The target is an NlpC/P60 family protein from Hyphomicrobiales: MSASFDQIVAEAKSWIGVKFKKGGRDRMGVDCIGLLVNVGRSCGIEINDTTEYSFDPEPAKFQQLVYGQTDPMPFQGLKPGSIILLRQSIFPMHTGILSRDAHGRLSVINANLHKRQVVEQPYTDWKDMVISLRSYKGVV

The starting nanobody, numbered sequentially rather than by an antibody scheme, is: QVQLVESGGGLVQPGGRLRLSCAASGFTSSIIIMQWYRQSPGTERELVAAIEIKNGVADYGDSVKGRFTISRDNAKTTVYLEMNSLKPEDTATYYCSALTRDDFYWGRGTQVTVSS

In silico complex, binder last:
């Protein structure tokens, strides 16, 4: 009954093209936390969405949300279906889900402000900005 | 055992300066980012400064830009906060934090008091 990494990837891919919306929590729009929460919950994973989150949250609150709801994953292997904590500046304020594209290359599915939607981007665009690799709790 | 130990806090006059240190020890994973936060009673923790350990790139909260400088000592995994032109509004408990691949860590904090 536990969710699999493959189910996480399949669910995350179903969100590609959904609009970016600060605080968004449904198919009309999501931000990066909204994507994380929706993917997990759609796979039957218990994950809490904090009402303390704001559109410009303090970095500590954002980081505590991510670290407190996930387990660490080893960096070796870069397993698809993992959650990836990213920085876009110095502060780690972004997340995505590792996947593979149609050509088998590592990718990051993420709700992207600049692209104004959920997109799949090459992992190589993000590799120097990776802070942590995580999994949803209970995934096999 | 993982530890973050802050030091260098104290009482200082407005316009004065202090240097805080945060010594990291016992880490088995590489520290990626070290940060300084502060908190006054009745407020939320506020980001003060952060530094990426690998490349030394730093950034600051708006309220301290131009007055505070974060730096590192790669040989000892120690991070410093140079605090200049201190104001009463800078009075707070200052906390060091570290992000690794595995977890997010806090120190115990050190008190900075800016008053006449």
């Amino acid at each position: 009954m536990s969710a699999s990494f493959d189910q996480i990837v399949a669910e995350a891919k179903s969100w590609i093209g959904v609009k970016f919306k600060k605080g968004g929590r449904d198919r009309m729009g999501v931000d990066c936390i909204g994507l994380l929460v929706n993917v997990g919950r759609s796979c039957g994973i218990e994950i809490n969405d904090t009402t303390e989150y704001s559109f410009d949250p303090e970095p500590a609150k954002f980081q505590q949300l991510v670290y407190g709801q996930t387990d660490p994953m080893p960096f070796q292997g870069l397993k698809p279906g993992s959650i990836i904590l990213l920085r876009q500046s110095i502060f780690p304020m972004h997340t995505g889900i590792l996947s593979r594209d149609a050509h088998g290359r590592l990718s990051v599915i993420n709700a992207n402000l600049h692209k104004r939607q959920v997109v799949e981007q090459p992992y190589t665009d993000w590799k120097d900005m990776v802070i942590s690799l995580r999994s949803y709790k209970g995934v096999v | 055992q993982v530890q973050l130990v802050e030091s260098g806090g104290g009482l200082v006059q407005p316009g004065g300066r202090l240097r805080l240190s945060c010594a990291a020890s016992g880490f088995t994973s590489s520290i990626i980012i070290m940060q300084w936060y502060r908190q006054s009673p009745g407020t939320e923790r506020e980001l003060v400064a952060a530094i990426e350990i690998k490349n030394g790139v730093a950034d600051y909260g708006d309220s301290v830009k131009g007055r505070f400088t974060i730096s590192r000592d790669n040989a000892k995994t120690t991070v410093y906060l140079e605090m200049n032109s201190l104001k009463p509004e800078d009075t707070a408990t200052y906390y060091c934090s570290a992000l690794t691949r595995d977890d997010f860590y806090w120190g115990r904090g050190t008190q900075v008091t800016v008053s006449s």

All structures and effects described here come from computation, and none from experiment.

The first variant makes Q35H and L99W in the binder, and predicted binding moves downward. In the starting design, our initial reference, Q35 of CDR1 hydrogen-bonds to target Q63, while L99 of CDR3 rests against target Q63 and P92. Two rings may be too much to fit around the same glutamine, but the variant has no reliable pose in which to check.

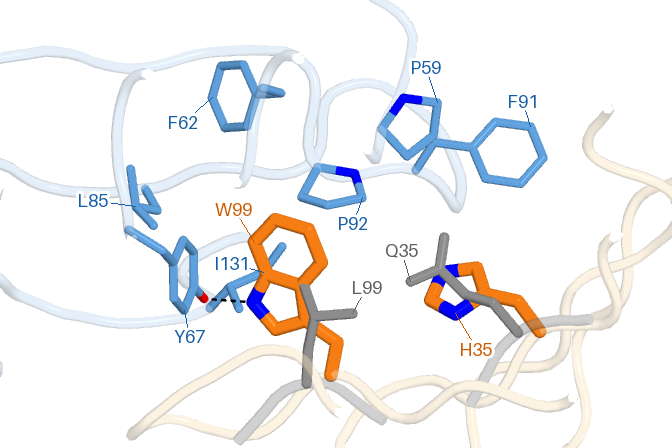
L99W and Q35H, with old side chains in gray, new ones in orange and target residues, including Y67, F91 and P92, in blue. These views use one predicted model apiece and draw its polar contacts as dashes; the text counts only contacts that most of the models share.

Compared with the reference, D102R and D103L in CDR3 produce looser predicted binding. D102 hydrogen-bonds through its backbone to target R134, and D103 only grazes target Y67 and R134. The new contacts are uncertain, though replacing two acids and adding a positive charge beside an arginine could be unfavorable.

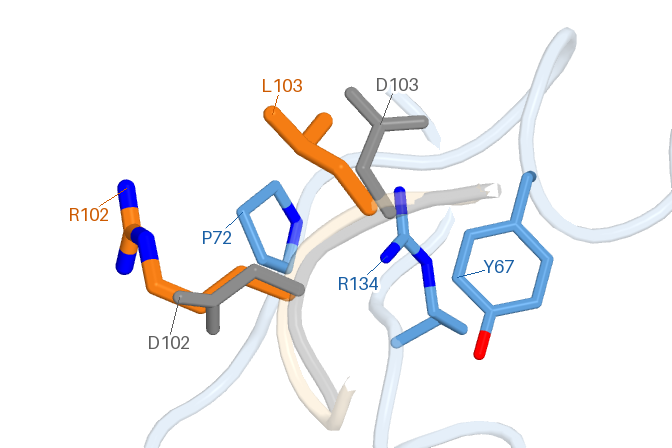
D102R and D103L beside target Y67, P72 and R134.

Introducing A50F and I51E in CDR2 is expected to lower binding sharply. The small A50 sits against target I90 and F91, with I51 at the edge of that isoleucine. A bulky ring and a carboxylate may both be awkward at this close, nonpolar contact, and the model finds no convincing placement for the variant.

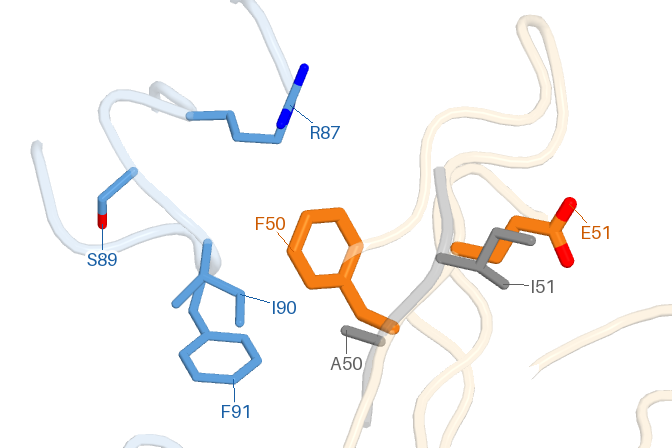
A50F and I51E near target R87, I90 and F91.

The predicted effect of D59Y with D102G is strongly negative. D59 in CDR2 lies against target I90 and F91, where tyrosine may not have room. Glycine could also loosen the stretch of CDR3 backbone that bonds to target R134. With no dependable structure for the pair, either could be responsible.

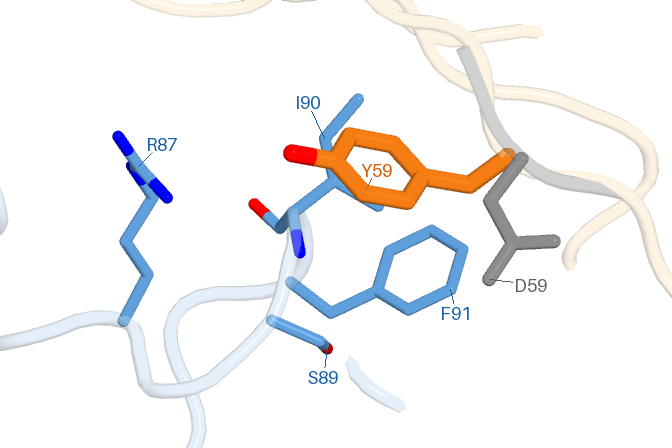
D59Y laid onto the reference pose, with target S89, I90 and F91.

With D102L, D103N and F104L in CDR3, predicted binding goes up, and this variant becomes the reference. L102 keeps the backbone bond to target R134 and adds packing against target P72, a sensible partner for a nonpolar side chain. N103 stays peripheral, and L104 holds target Q63 and Y67 but gives up Q64. Elsewhere, binder I33 gains target I90 and binder Y37 gains target P59, while hydrogen bonds to target A60 and S132 drop out. The added packing may outweigh those losses, but no single substitution can take the credit.

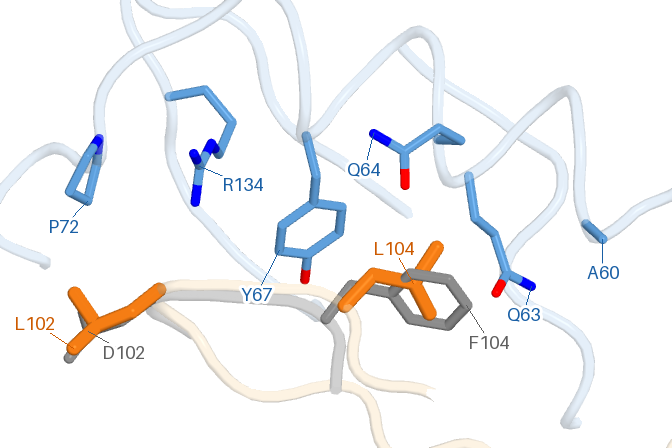
F104L and D102L with target Q63, Q64, Y67, P72 and R134.

Against this new reference, I33R and L104I give much looser modelled binding. I33 in CDR1 lies against target I90 and I131, a greasy setting for a charged arginine. Isoleucine at 104 branches closer to the backbone than leucine and may fit target Q63 and Y67 differently. Neither new side chain can be placed with confidence.

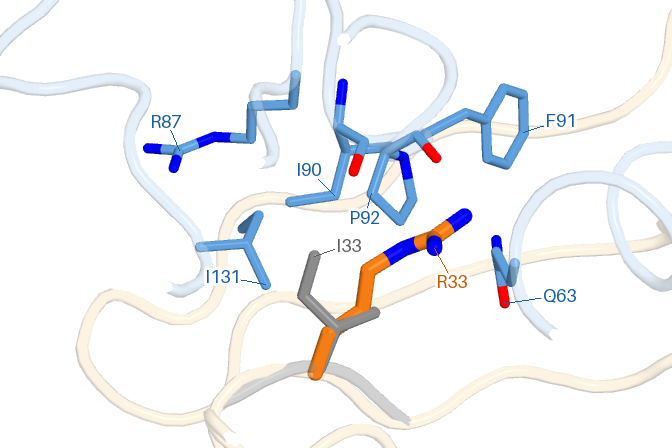
I33R superposed on the reference pose, among target R87, I90 and I131.

Introducing Q35L, R101L and L104R is predicted to weaken binding greatly. Leucine side chains cannot reproduce the hydrogen bonds from Q35 to target Q63 or from R101 to the backbone of target I131. Arginine at 104 also puts a charge where leucine meets target Q63 and Y67. Any of these could explain why no clear pose emerges.

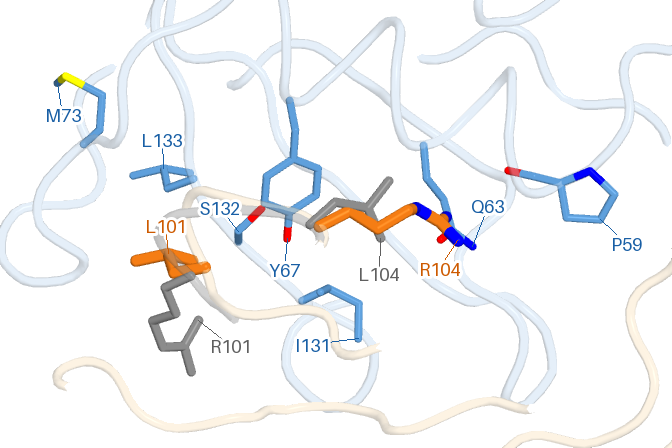
R101L and L104R laid onto the reference pose, near target Q63, Y67, I131 and S132.

The computed effect of I33N with L102F is heavily negative. Asparagine brings a polar amide to the contact with target I90 and I131, while phenylalanine enlarges the side chain beside target P72. The resulting complex is too uncertain to read, but losing hydrophobic packing at binder position 33 is a plausible cost.

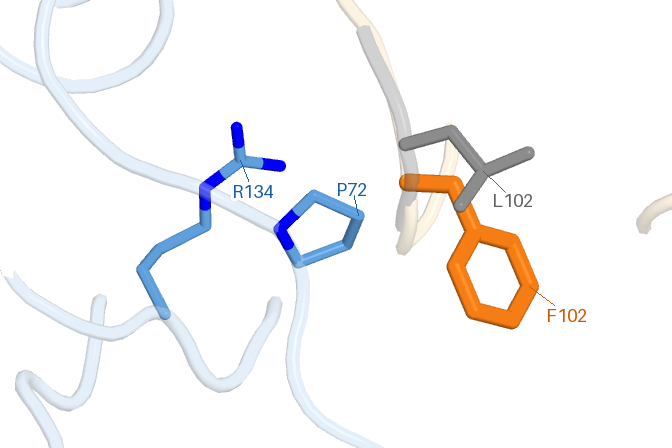
L102F next to target P72 and R134.

For N55D with L99M, the predicted direction is steeply upward, and both are carried into the reference. L99 touched target Q63, Y67 and P92. M99 keeps the first two and exchanges the proline for target M93 and I131, suggesting that a longer, flexible chain reaches nonpolar surface more comfortably. Binder R101 also recovers its backbone bond to target S132. Position 55 in CDR2 has no consistent contact before or after, so the structure points to methionine, although the added charge could contribute from a distance.

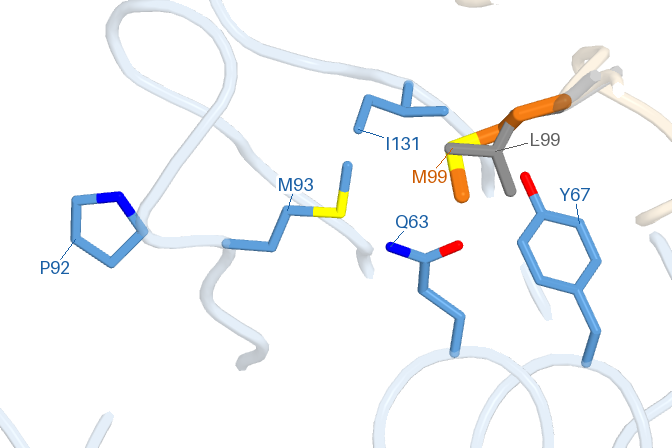
L99M among target Q63, Y67, P92, M93 and I131.

Relative to the reference, R101G and L104F produce far looser predicted binding, with no trustworthy pose. Glycine removes the side chain that lies against target F75 and may free the backbone that bonds to target S132. L104 now contacts target Q63, Q64 and Y67, just as phenylalanine did in the starting design, so the glycine is the likelier problem.

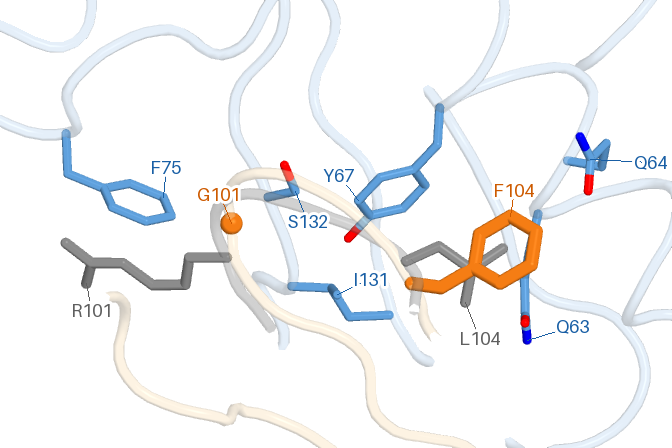
R101G and L104F with target Q63, Y67, F75 and S132.

Introducing L102Y and L104E is expected to reduce binding severely. These leucines provide nonpolar contact, L102 with target P72 and L104 with the target helix bearing Q63, Q64 and Y67. The variant's contacts are unresolved, but pressing a glutamate against that helix would probably strip water from its charge with little compensation.

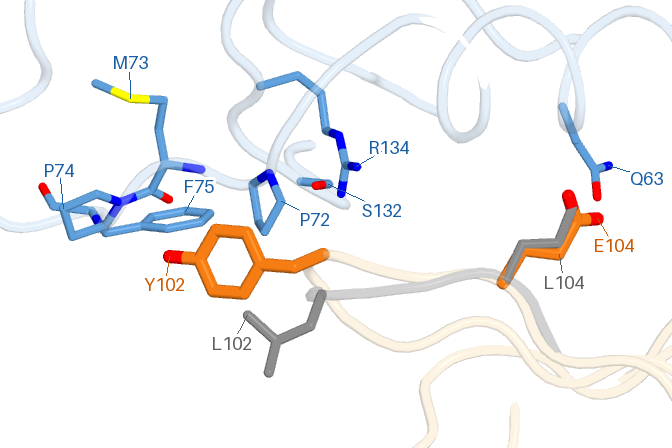
L102Y and L104E superposed on the reference pose, near target Q63, P72, F75 and R134.

The predicted effect of I51L with L102F is about neutral, and the reference stays. L51 brushes target I90 as isoleucine did, and F102 preserves both the packing against target P72 and the backbone bond to target R134. A ring therefore seems tolerable at 102, which points to I33N as the trouble in the earlier pairing, although the background has since changed.

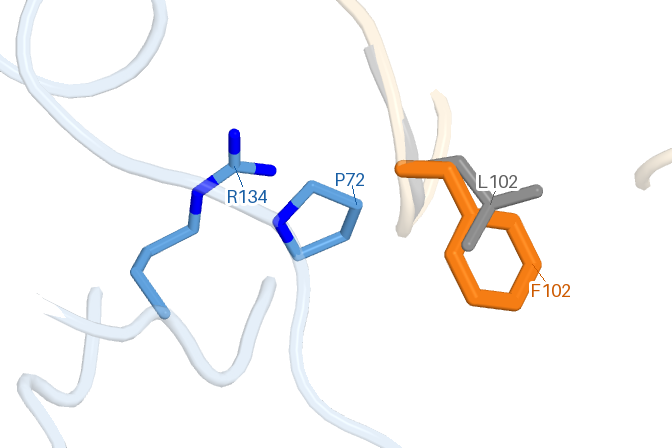
L102F alongside target P72 and R134.

With E52Q and L102R, predicted binding goes down. E52 in CDR2 forms a salt bridge with target R87, which neutral glutamine reduces to a hydrogen bond. R102 retains the contacts with target P72 and R134. Other packing shifts: binder I33 and E44 gain contacts, while A50 loses target I90 and M99 loses target M93. The missing charge pair is the simplest explanation, though a positive charge near target R134 may add to it.

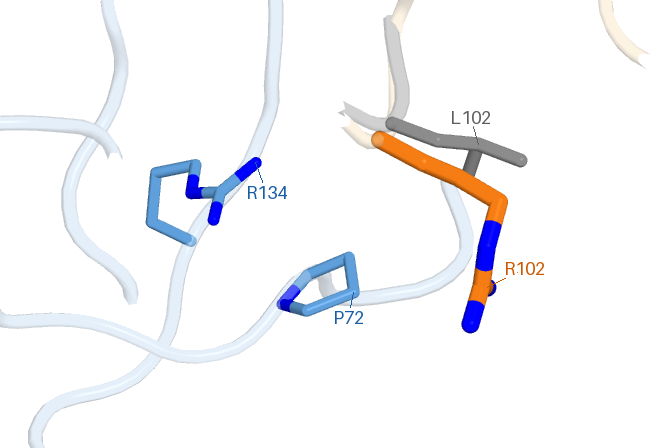
L102R beside target P72 and R134.

Set against the reference, M99L and N103D, both returns to starting residues, give looser computed binding. Leucine still reaches target Q63, Y67 and I131, but touches P92 in place of M93, and binder R101 loses its backbone bond to target S132. Position 103 remains marginal either way. Since D55 is still present, this strengthens the case for methionine without fully isolating it.

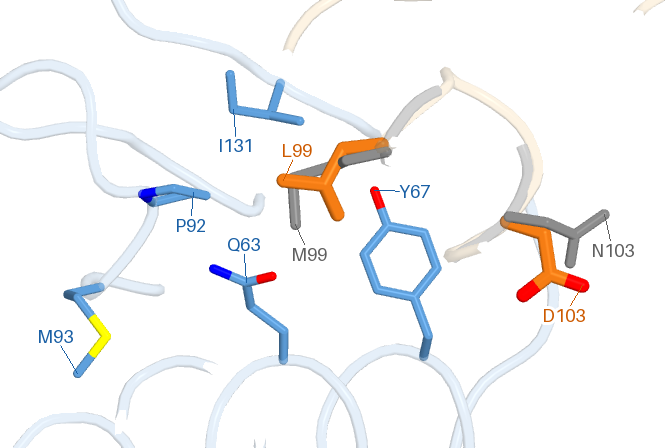
M99L and N103D with target Q63, Y67, P92, M93 and I131.

Introducing D59I and R101W is predicted to lower binding substantially. W101 keeps arginine's contacts with target F75 and S132, spreads along target V130 to L133, and adds hydrogen bonds involving target M73 and R134. I59 lies against target I90 and F91 as aspartate did, but binder A50 loses both. That loss may matter, yet the contacts do not really explain so large a drop.

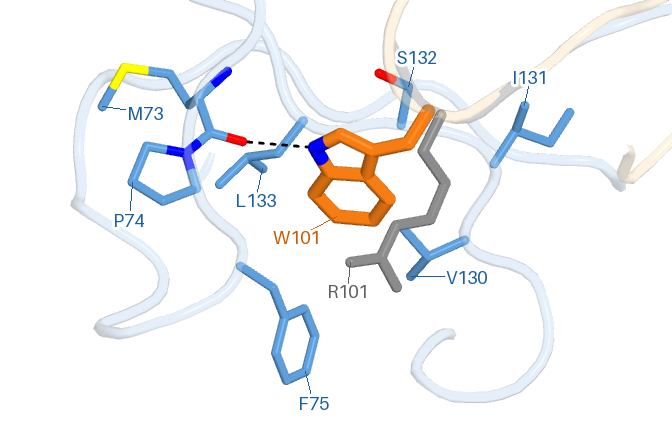
R101W among target M73, F75 and V130 to L133.

The modelled effect of N103T with L104D is strongly negative. N103 only skims target Y67 and R134, whereas L104 sits against target Q63, Q64 and Y67. No reliable pose results, as with glutamate or arginine at 104. Each came with other substitutions, but together they suggest that charge is unwelcome here.

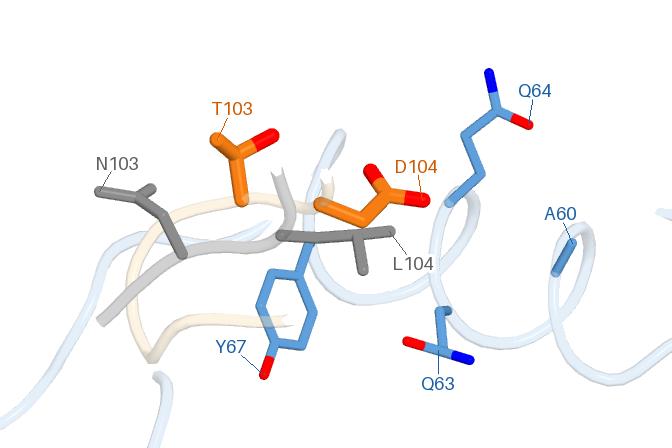
L104D and N103T near target A60, Q63, Q64 and Y67.

For E52D with K54R in CDR2, predicted binding moves upward, making this the reference. The shorter D52 keeps the salt bridge to target R87 and now packs against it too. K54 had no lasting contact, while R54 hydrogen-bonds to the backbone of target V130. R54 also comes close to target R87, but binder D55 now forms its own salt bridge with that arginine, plausibly offsetting the repulsion. Binder I33 gains target R87 and I131, while E44 loses packing with target K61 and A50 with target I90. The benefit belongs to the pair, as neither is tested alone.

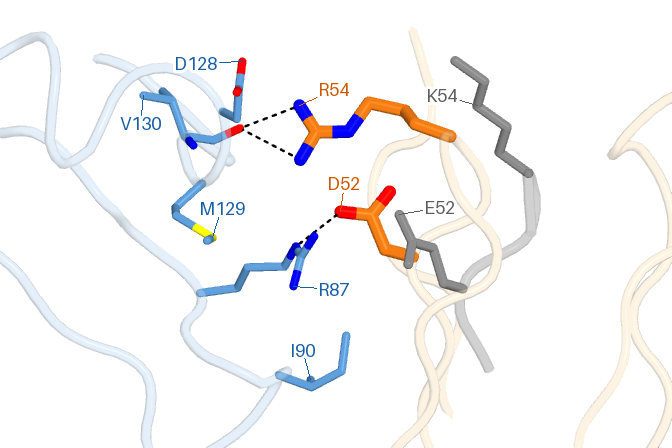
E52D and K54R with target R87, I90 and V130.

Compared with that reference, I33V and R101I produce much looser predicted binding. The smaller V33 keeps target I131 but no longer reaches R87 or I90. I101 makes backbone bonds to target S132 and R134, yet lacks arginine's packing against target F75 and its bonds to the V130 and I131 backbone. Binder M99 also slips from target M93 to P92. Both substitutions shorten a contacting side chain, and both may contribute.

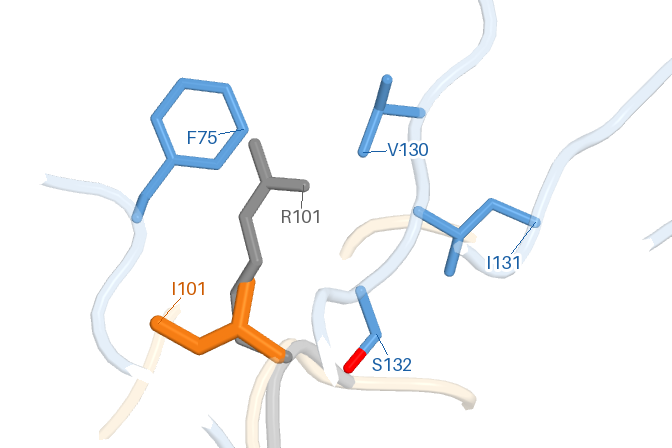
R101I beside target F75, V130, I131 and S132.

The best design overall carries E52D, K54R, N55D, L99M, D102L, D103N and F104L. It has a confidently modelled interface and is predicted to bind far better than the start: QVQLVESGGGLVQPGGRLRLSCAASGFTSSIIIMQWYRQSPGTERELVAAIDIRDGVADYGDSVKGRFTISRDNAKTTVYLEMNSLKPEDTATYYCSAMTRLNLYWGRGTQVTVSS

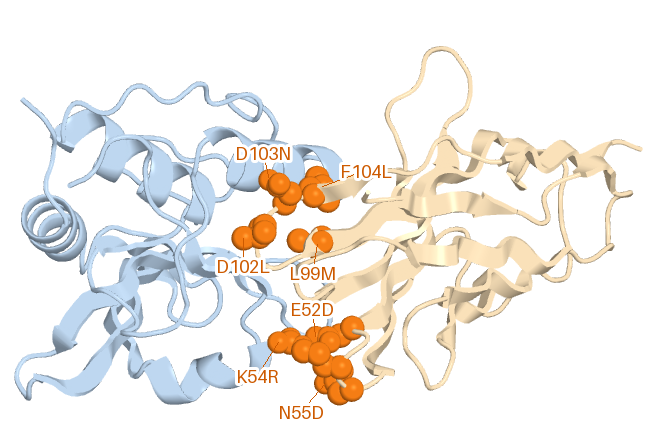
The whole final complex, with the target in pale blue, the binder in pale orange and side chains that differ from the start as orange spheres.

For this target, the predictions favor a CDR3 that combines nonpolar side chains with backbone hydrogen bonds. Methionine at 99 reaches target M93 and I131, leucine at 104 covers the helix at target Q63 to Y67, and leucine or phenylalanine at 102 meets target P72. Arginine is preferred at 101, where it can both lie against target F75 and bond to the target backbone.

In CDR2 they favor aspartates at 52 and 55 around target R87, accompanied by an arginine at 54 that reaches target V130. Binder I33, L47, A50 and D59 cover the hydrophobic loop at target I90 and F91, and Q35 supplies a polar partner for target Q63.

Because the substitutions always come in groups, the cautions are inferences. The predictions argue against charge at binder position 104, polar or smaller residues at 33, bulk at 50, a neutral residue at 52, and replacing Q35, D59 or R101, even when the replacement appears to touch more of the target.